User: The site on the transcriptional regulator MraZ mixes aromatic and aliphatic side chains with lysines, a glutamine and exposed backbone. How does a small helical binder cover the greasy part while still giving the polar groups partners?

The target sequence is: MHKFFFSGSTATKIDEKGRFVLPQGMRFGLVENGVLEFSLGLGLGGCLAIYRQSDIQRIVAKFQQKSHLGQYQKFFTLFFSTLYQTTCDKIGRVHIPPTLKKAVGITSEIVIAGVLNKIEIWPKKQYDTQLEAVLSGKDVDMNLAKLTEEAFALLEKPEEEMDDA

The starting minibinder is: SEDEALEELEELANEAEERAKSGSEKNKRKLKEVESLLTAAAHGYFFDGADEDELRESIAKIKEVLAQ

The two are predicted to dock like this:
């Protein structure tokens, strides 16, 4: 079965109660076994992320297999303690808990971005600033011209990367 | 193996923590950089399907930081 992936982005506003409307297409990608339930938590790099329930279950199982490694416990204790299993209301609104809003600096405007198997939620100013820095070539850690060159180089190595031996 | 790479990352993080206990500003900056790299590696492995090769890349970066 082809796995649904999230893509594209849209800007929206959160209301006075800390809620935003999750786009319908993304809601379809979060339905599993006829149930719309998902997890909202911390993402990487200063955003929030929405995870499918099945993906969270897989992550939990993988983490439990490695629970003897203490350094990873330190870094993931905050993640799980701030992970909220939730859903949206009848019109698609998702509530952002105040703790998570404060943690990433969300005030009123956000960008909702699909990233393959998860949805990321960014403060709009932070998202626009990072995007403009990448597009203008000012971000030394992420340079669009370099990333594009690397992507095209990968596309032009169809059979040299496959061992025929 | 992936397990061996995860264990090596843990050992390097532990070494960075021990060095930072000396209180030097250089070692405290190194610890923050190692913690950032470890966080990214763990996120890639647990959340994004990173494999042993990607973990080994993170190991190399952390070793470079500690060697500075």
């Amino acid at each position: 079965m082809h796995k649904f992936f999230f893509s594209g982005s849209t800007a929206t506003k959160i209301d006075e109660k800390g809620r935003f409307v999750l786009p319908q297409g993304m809601r379809f990608g979060l339905v599993e076994n006829g149930v719309l339930e998902f997890s909202l938590g911390l993402g990487l790099g200063g955003c929030l992320a929405i995870y499918r329930q099945s993906d969270i279950q897989r992550i939990v199982a993988k983490f439990q297999q490695k629970s003897h490694l203490g350094q990873y416990q330190k870094f993931f204790t905050l993640f799980f303690s701030t992970l909220y299993q939730t859903t949206c209301d009848k019109i698609g609104r998702v509530h952002i808990p105040p703790t998570l809003k404060k943690a990433v600096g969300i005030t009123s405007e956000i960008v909702i971005a699909g990233v393959l198997n998860k949805i990321e939620i960014w403060p709009k100013k932070q998202y626009d600033t990072q995007l403009e820095a990448v597009l203008s070539g000012k971000d030394v850690d992420m340079n669009l011209a370099k990333l594009t060159e690397e992507a095209f180089a990968l596309l032009e190595k169809p059979e040299e990367e496959m061992d025929d031996a | 193996s992936e397990d061996e790479a995860l264990e090596e990352l843990e050992e390097l993080a532990n070494e960075a923590e021990e060095r930072a206990k000396s209180g030097s500003e250089k070692n405290k900056r190194k610890l923050k950089e190692v913690e950032s790299l470890l966080t990214a590696a763990a996120h890639g492995y647990f959340f994004d399907g990173a494999d042993e090769d990607e973990l080994r890349e993170s190991i190399a970066k952390i070793k470079e930081v500690l060697a500075q």

Reply: A ranked series of variants lets us examine that position by position. The structures are computed, as is every verdict on whether binding rises, falls or holds; nothing is measured. Each round makes one replacement in the parent sequence, meaning the best binder so far.

User: What does E35Y do?

Reply: E35, in the binder's second helix, has no lasting contact with the target. With tyrosine there, predicted binding is about the same, and the parent sequence stays. The ring finds no steady partner either. Some first-helix contacts rearrange, with no apparent net benefit.

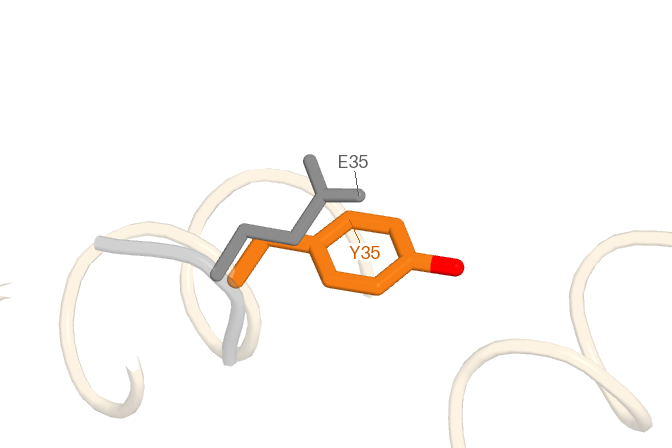
E35Y, with the old binder laid onto the new pose, the old side chain gray and the new one orange; target residues, blue in close-ups, are too distant to appear here. Throughout, dashed lines are the polar contacts of just the one model drawn; the text goes by what most predictions agree on, which may be fewer bonds.

User: And L6P, in the first helix?

Reply: Binder L6 rests against target K66 and Y72 and makes a backbone hydrogen bond to Y72. Proline is expected to hurt. The variant has no reliable placement on the target, plausibly because proline lacks an amide hydrogen and distorts the helix, while also removing leucine's packing surface.

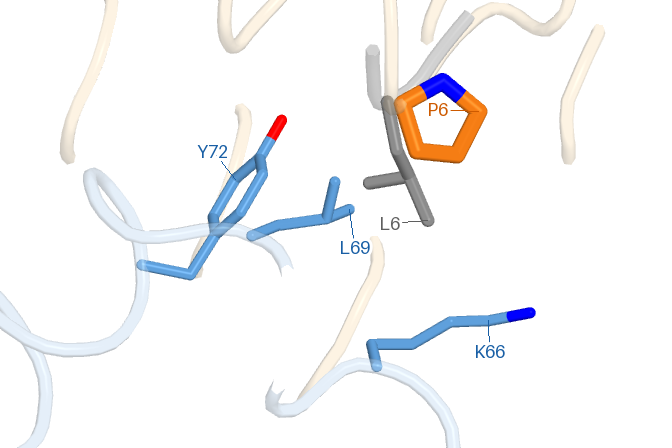
L6P laid onto the earlier design's pose, with target K66, L69 and Y72.

User: How does its neighbor respond to E7H?

Reply: Binder E7 only grazes target H68 and L69. The calculation is essentially indifferent to this replacement, so it is not kept. Histidine makes no persistent contact, and although binder L6 shifts from target Y72 to L69, position 7 itself seems to contribute little.

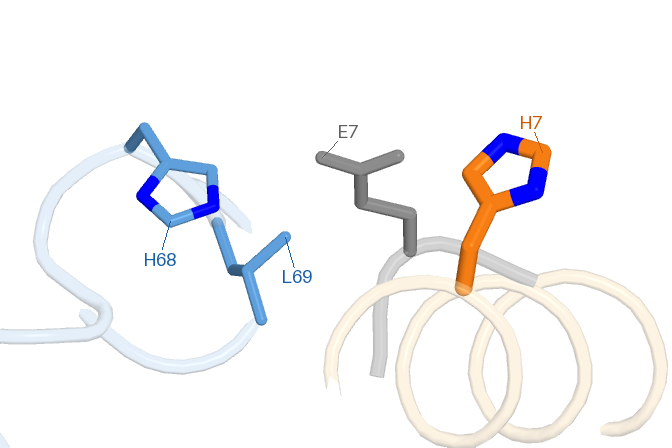
E7H beside target H68 and L69.

User: What about F46D?

Reply: F46, in the binder's second helix, sits among target K62, F63, K66, Y72 and F76. The aspartate variant is less likely to bind, by the model, and no dependable bound arrangement emerges. Nearby lysines might seem to invite an acid, but their hydrocarbon stems and the surrounding rings probably suit a large nonpolar group.

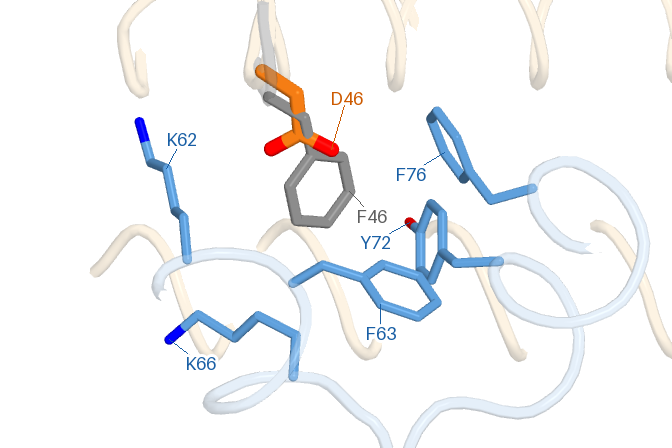
F46D laid onto the earlier design's pose, among target K62, F63, K66, Y72 and F76.

User: What happens with L9F?

Reply: L9, in the binder's first helix, makes only glancing contact with target Y72. Phenylalanine is disfavored by the calculation, which cannot place this variant with confidence. The ring may disturb packing between the binder's own helices, but the contacts do not establish a cause.

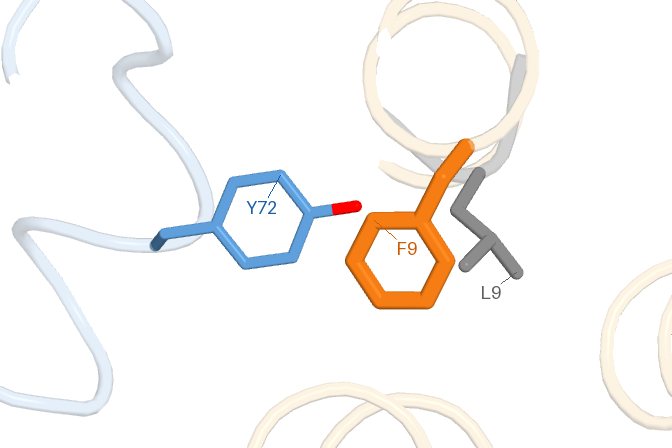
L9F laid onto the earlier design's pose, near target Y72.

User: And shortening an acid, with E10D?

Reply: Binder E10, in the first helix, lies against target L69 and Q71 and hydrogen bonds to the backbone of G70 and Q71. The modelled interface improves greatly, and E10D enters the parent sequence. Aspartate keeps that packing and the bond to the Q71 backbone. Elsewhere, binder E7 now meets target L69, and binder A42 and H43 reach target F75. The shorter side chain may let both helices settle closer.

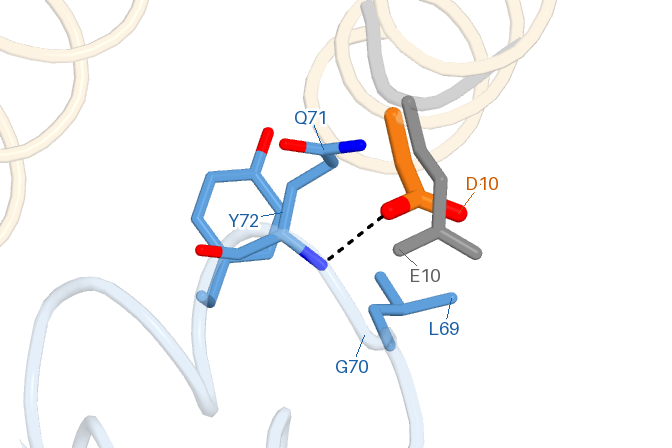
E10D with target L69, G70, Q71 and Y72.

User: What about lengthening one, with D3E?

Reply: D3, near the start of the binder's first helix, forms a salt bridge with target K66. The glutamate variant is predicted to bind worse. The bridge survives, while binder H43 loses target F75 and binder D10 gains a bond to the backbone of target G70. A longer, more flexible acid may hold the helix less precisely, though these mixed changes leave the cause uncertain.

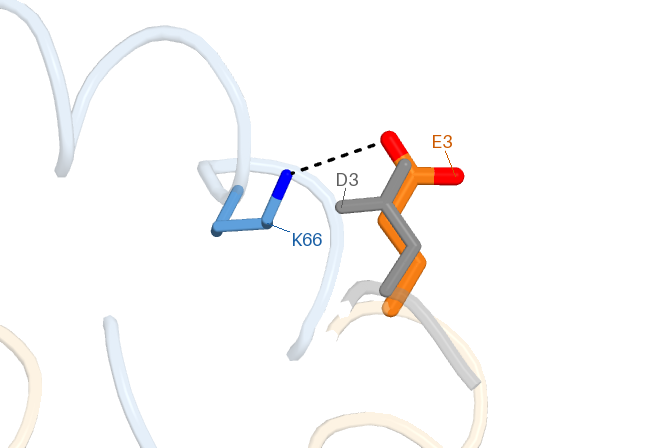
D3E beside target K66.

User: How does F47Y fare?

Reply: Binder F47, in the second helix, nestles against target Y51, I59, F75, F76 and F79. The modelled interface deteriorates sharply. Tyrosine gains a backbone hydrogen bond to target N117 but loses F76 and F79, and binder F46 also loses target F76. The hydroxyl probably adds length and polarity that this greasy patch cannot easily accommodate.

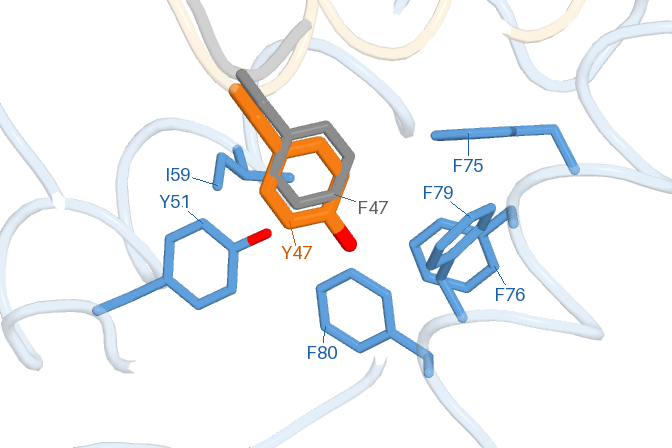
F47Y among target Y51, I59, F75, F76, F79 and F80.

User: What does the round with D10Q show?

Reply: Binder D10 touches target L69 and Q71 and bonds to the Q71 backbone. Glutamine is expected to hurt. It retains only the packing against Q71, and despite some new contacts elsewhere, binder A13 and E17 lose their hold on the target. Being longer and neutral, glutamine seems a poor substitute for a short acid at this stretch of backbone.

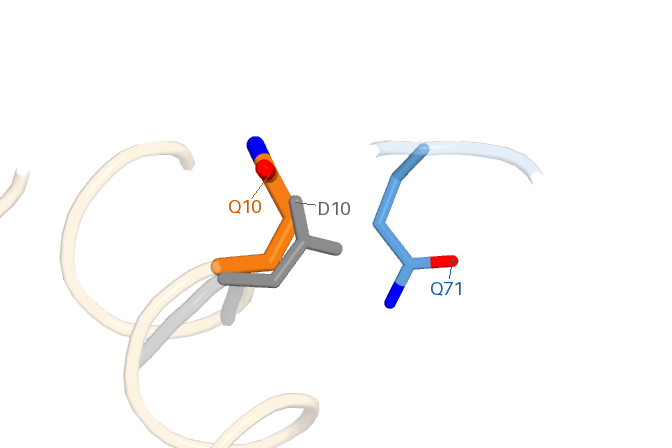
D10Q near target Q71, with the old binder laid onto the new pose.

User: What does F46D do now that the parent sequence carries D10?

Reply: Binder F46 is still surrounded by target K62, F63, K66, Y72 and F76. The replacement is again disfavored by the calculation. This time aspartate has a modelled position, touching target I59 and hydrogen bonding to Y72, but most of the ring's contacts vanish, and binder F47 loses target F75 and F76. New hydrogen bonds apparently cannot repay the lost nonpolar packing.

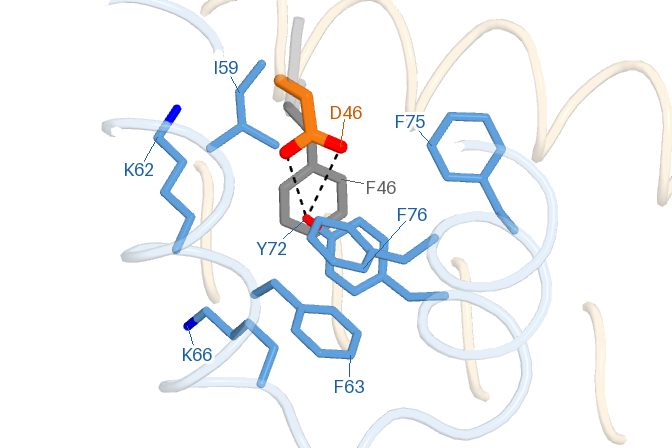
F46D with target I59, K62, F63, K66, Y72, F75 and F76.

User: And D3A?

Reply: Binder D3 pairs its charge with target K66. With alanine, the design is far less likely to bind, by the model, and has no trustworthy docked position. Alanine cannot form a salt bridge. Together with D3E, this suggests that both charge and reach matter here.

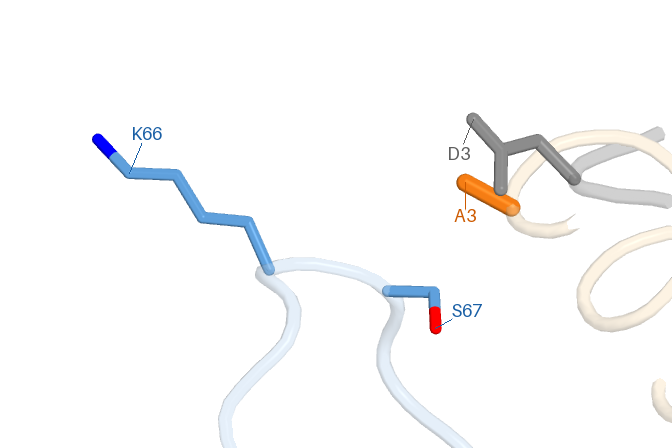
D3A with target K66 and S67.

User: What comes of D48E?

Reply: D48, in the binder's second helix, makes a salt bridge with target K118. The variant is predicted to bind worse. Glutamate makes the same bridge, so the contacts do not explain the difference; ordering a more flexible side chain is one possible cost.

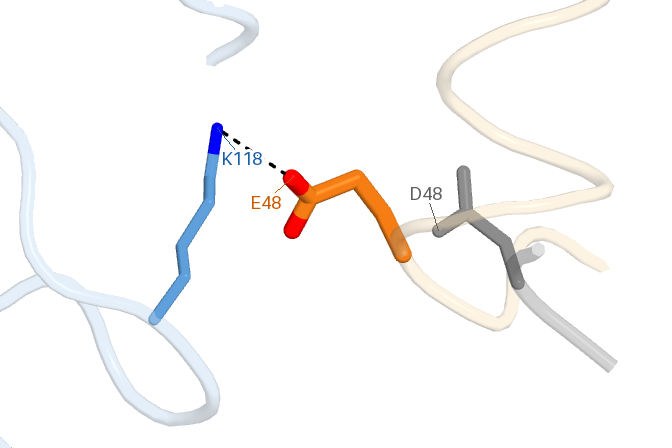
D48E beside target K118.

User: How about L38F?

Reply: Binder L38, also in the second helix, leans on target Q71 and Y72. Phenylalanine is favored by the calculation and joins D10 in the parent sequence. It touches the same residues, while binder E7 loses its contact with target L69. The broad, flat ring may cover Q71 and Y72 more fully than leucine does.

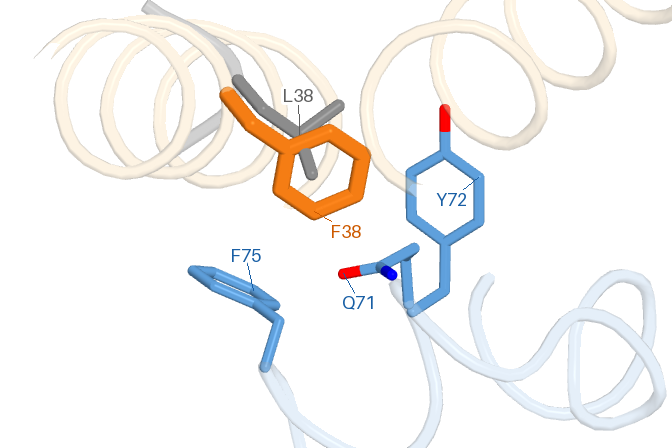
L38F with target Q71, Y72 and F75.

User: What is the effect of D10T?

Reply: In this parent sequence, binder D10 contacts target L69, Q71 and Y72 and bonds to the Q71 backbone. Threonine is expected to hurt badly. Only the packing against Q71 remains. Threonine is short but neutral and branched, so the variants at this position together point to a need for a carboxylate at aspartate's reach.

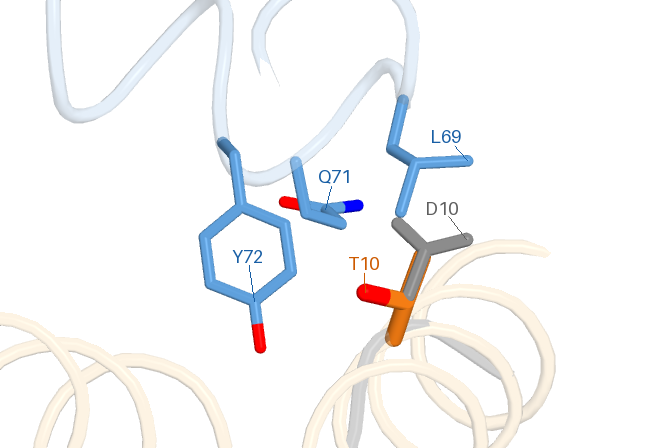
D10T with target L69, Q71 and Y72, the old binder laid onto the new pose.

User: And adding a hydroxyl, with F38Y?

Reply: Binder F38 covers target Q71 and Y72. The tyrosine variant is predicted to bind much worse. It keeps that packing and even hydrogen bonds to the backbone of both residues, but binder T39 loses target F75. Stripping water from the hydroxyl and making room for it may cost more than those bonds return.

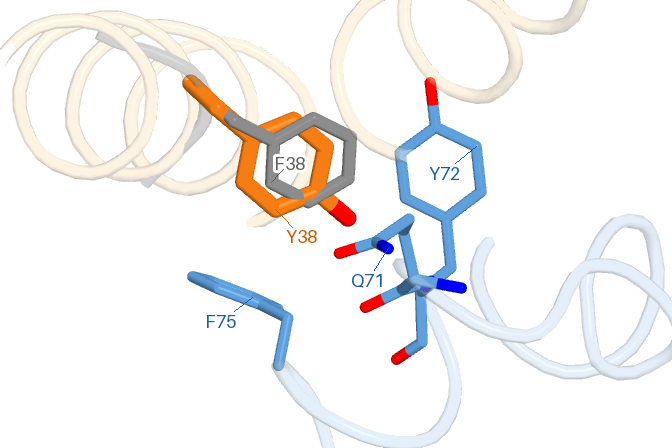
F38Y with target Q71, Y72 and F75.

User: What about F38A at the same position?

Reply: The starting point is again the binder's ring against target Q71 and Y72. The modelled interface deteriorates severely. Alanine makes no stable contact, the binder shifts, and its D10 loses both target L69 and the bond to the Q71 backbone. Nonpolar bulk at position 38 appears to support the first helix's contacts as well as its own.

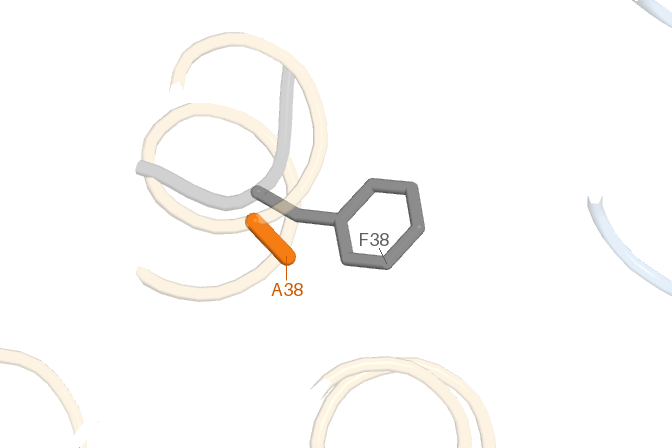
F38A, with the old binder laid onto the new pose and no target residue near enough to draw.

User: How does F47I turn out?

Reply: Binder F47 now contacts target Y51, I59, F75 and F79. With isoleucine, the design is more likely to bind, by the model, and this becomes the parent sequence. The partners are unchanged, so contacts alone give no explanation. Given the tyrosine result, a compact, wholly nonpolar side chain may simply fit this patch more comfortably.

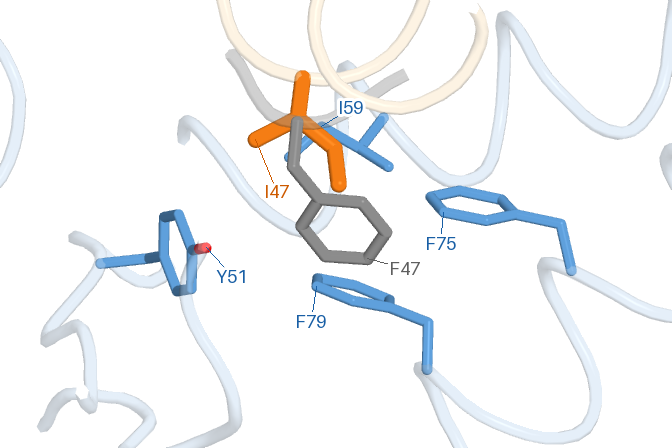
F47I among target Y51, I59, F75 and F79.

User: What does N14E do?

Reply: N14, in the binder's first helix, hydrogen bonds to target Q71. The calculation disfavors glutamate, which loses that bond and merely brushes Q71. Asparagine can both donate and accept hydrogen bonds, and its shorter reach probably matches the spacing better.

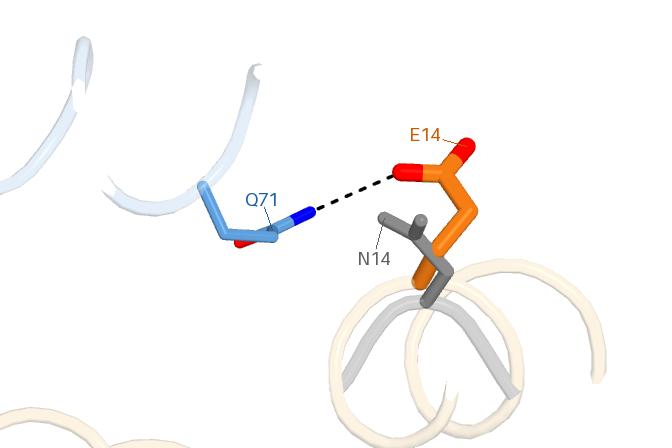
N14E beside target Q71.

User: And A42I?

Reply: Binder A42, in the second helix, is tucked against target Y72 and F75. Isoleucine is expected to hurt considerably. It keeps both partners and adds target F76, but binder H43 loses target F75. The branched side chain likely acts as a wedge where a methyl group allows close approach.

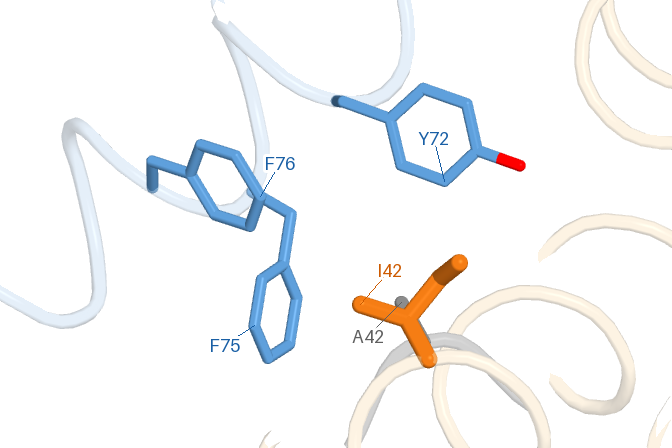
A42I with target Y72, F75 and F76.

User: Which design ranks highest overall?

Reply: The one carrying E10D, L38F and F47I. It is predicted to bind far better than the start, and its interface is modelled with confidence.

Its sequence is: SEDEALEELDELANEAEERAKSGSEKNKRKLKEVESLFTAAAHGYFIDGADEDELRESIAKIKEVLAQ

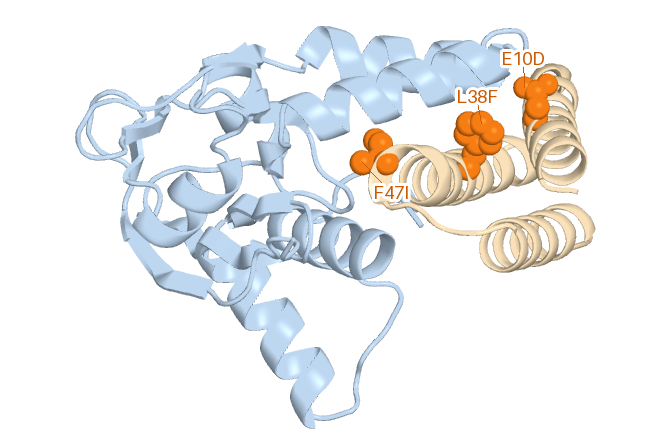
The whole final complex, with the target pale blue, the binder pale orange and the side chains from E10D, L38F and F47I as orange spheres.

User: So what does this target want from a binder?

Reply: The predictions favor a nonpolar face on the binder's second helix, sized position by position. That means phenylalanine at 38 against target Q71 and Y72, a small alanine at 42 against target Y72 and F75, phenylalanine at 46 among the target's rings and lysine stems, and isoleucine at 47 against target Y51, I59, F75 and F79.

Around that face, they favor short polar side chains: binder D10 at the backbone of target Q71, binder N14 bonding to the same glutamine, and binder D3 and D48 paired with target K66 and K118, respectively. Binder positions 7 and 35 tolerate the replacements tried.

On the binder, the predictions argue against hydroxyl-bearing rings at 38 and 47, alanine at 38, an acid at 46, extra bulk at 9 or 42, proline at 6 and glutamate at 14. They also disfavor lengthening any of those aspartates or removing the charge at 3 or 10. An added hydrogen bond or contact is no assurance of better predicted binding when neighboring packing is lost along the way.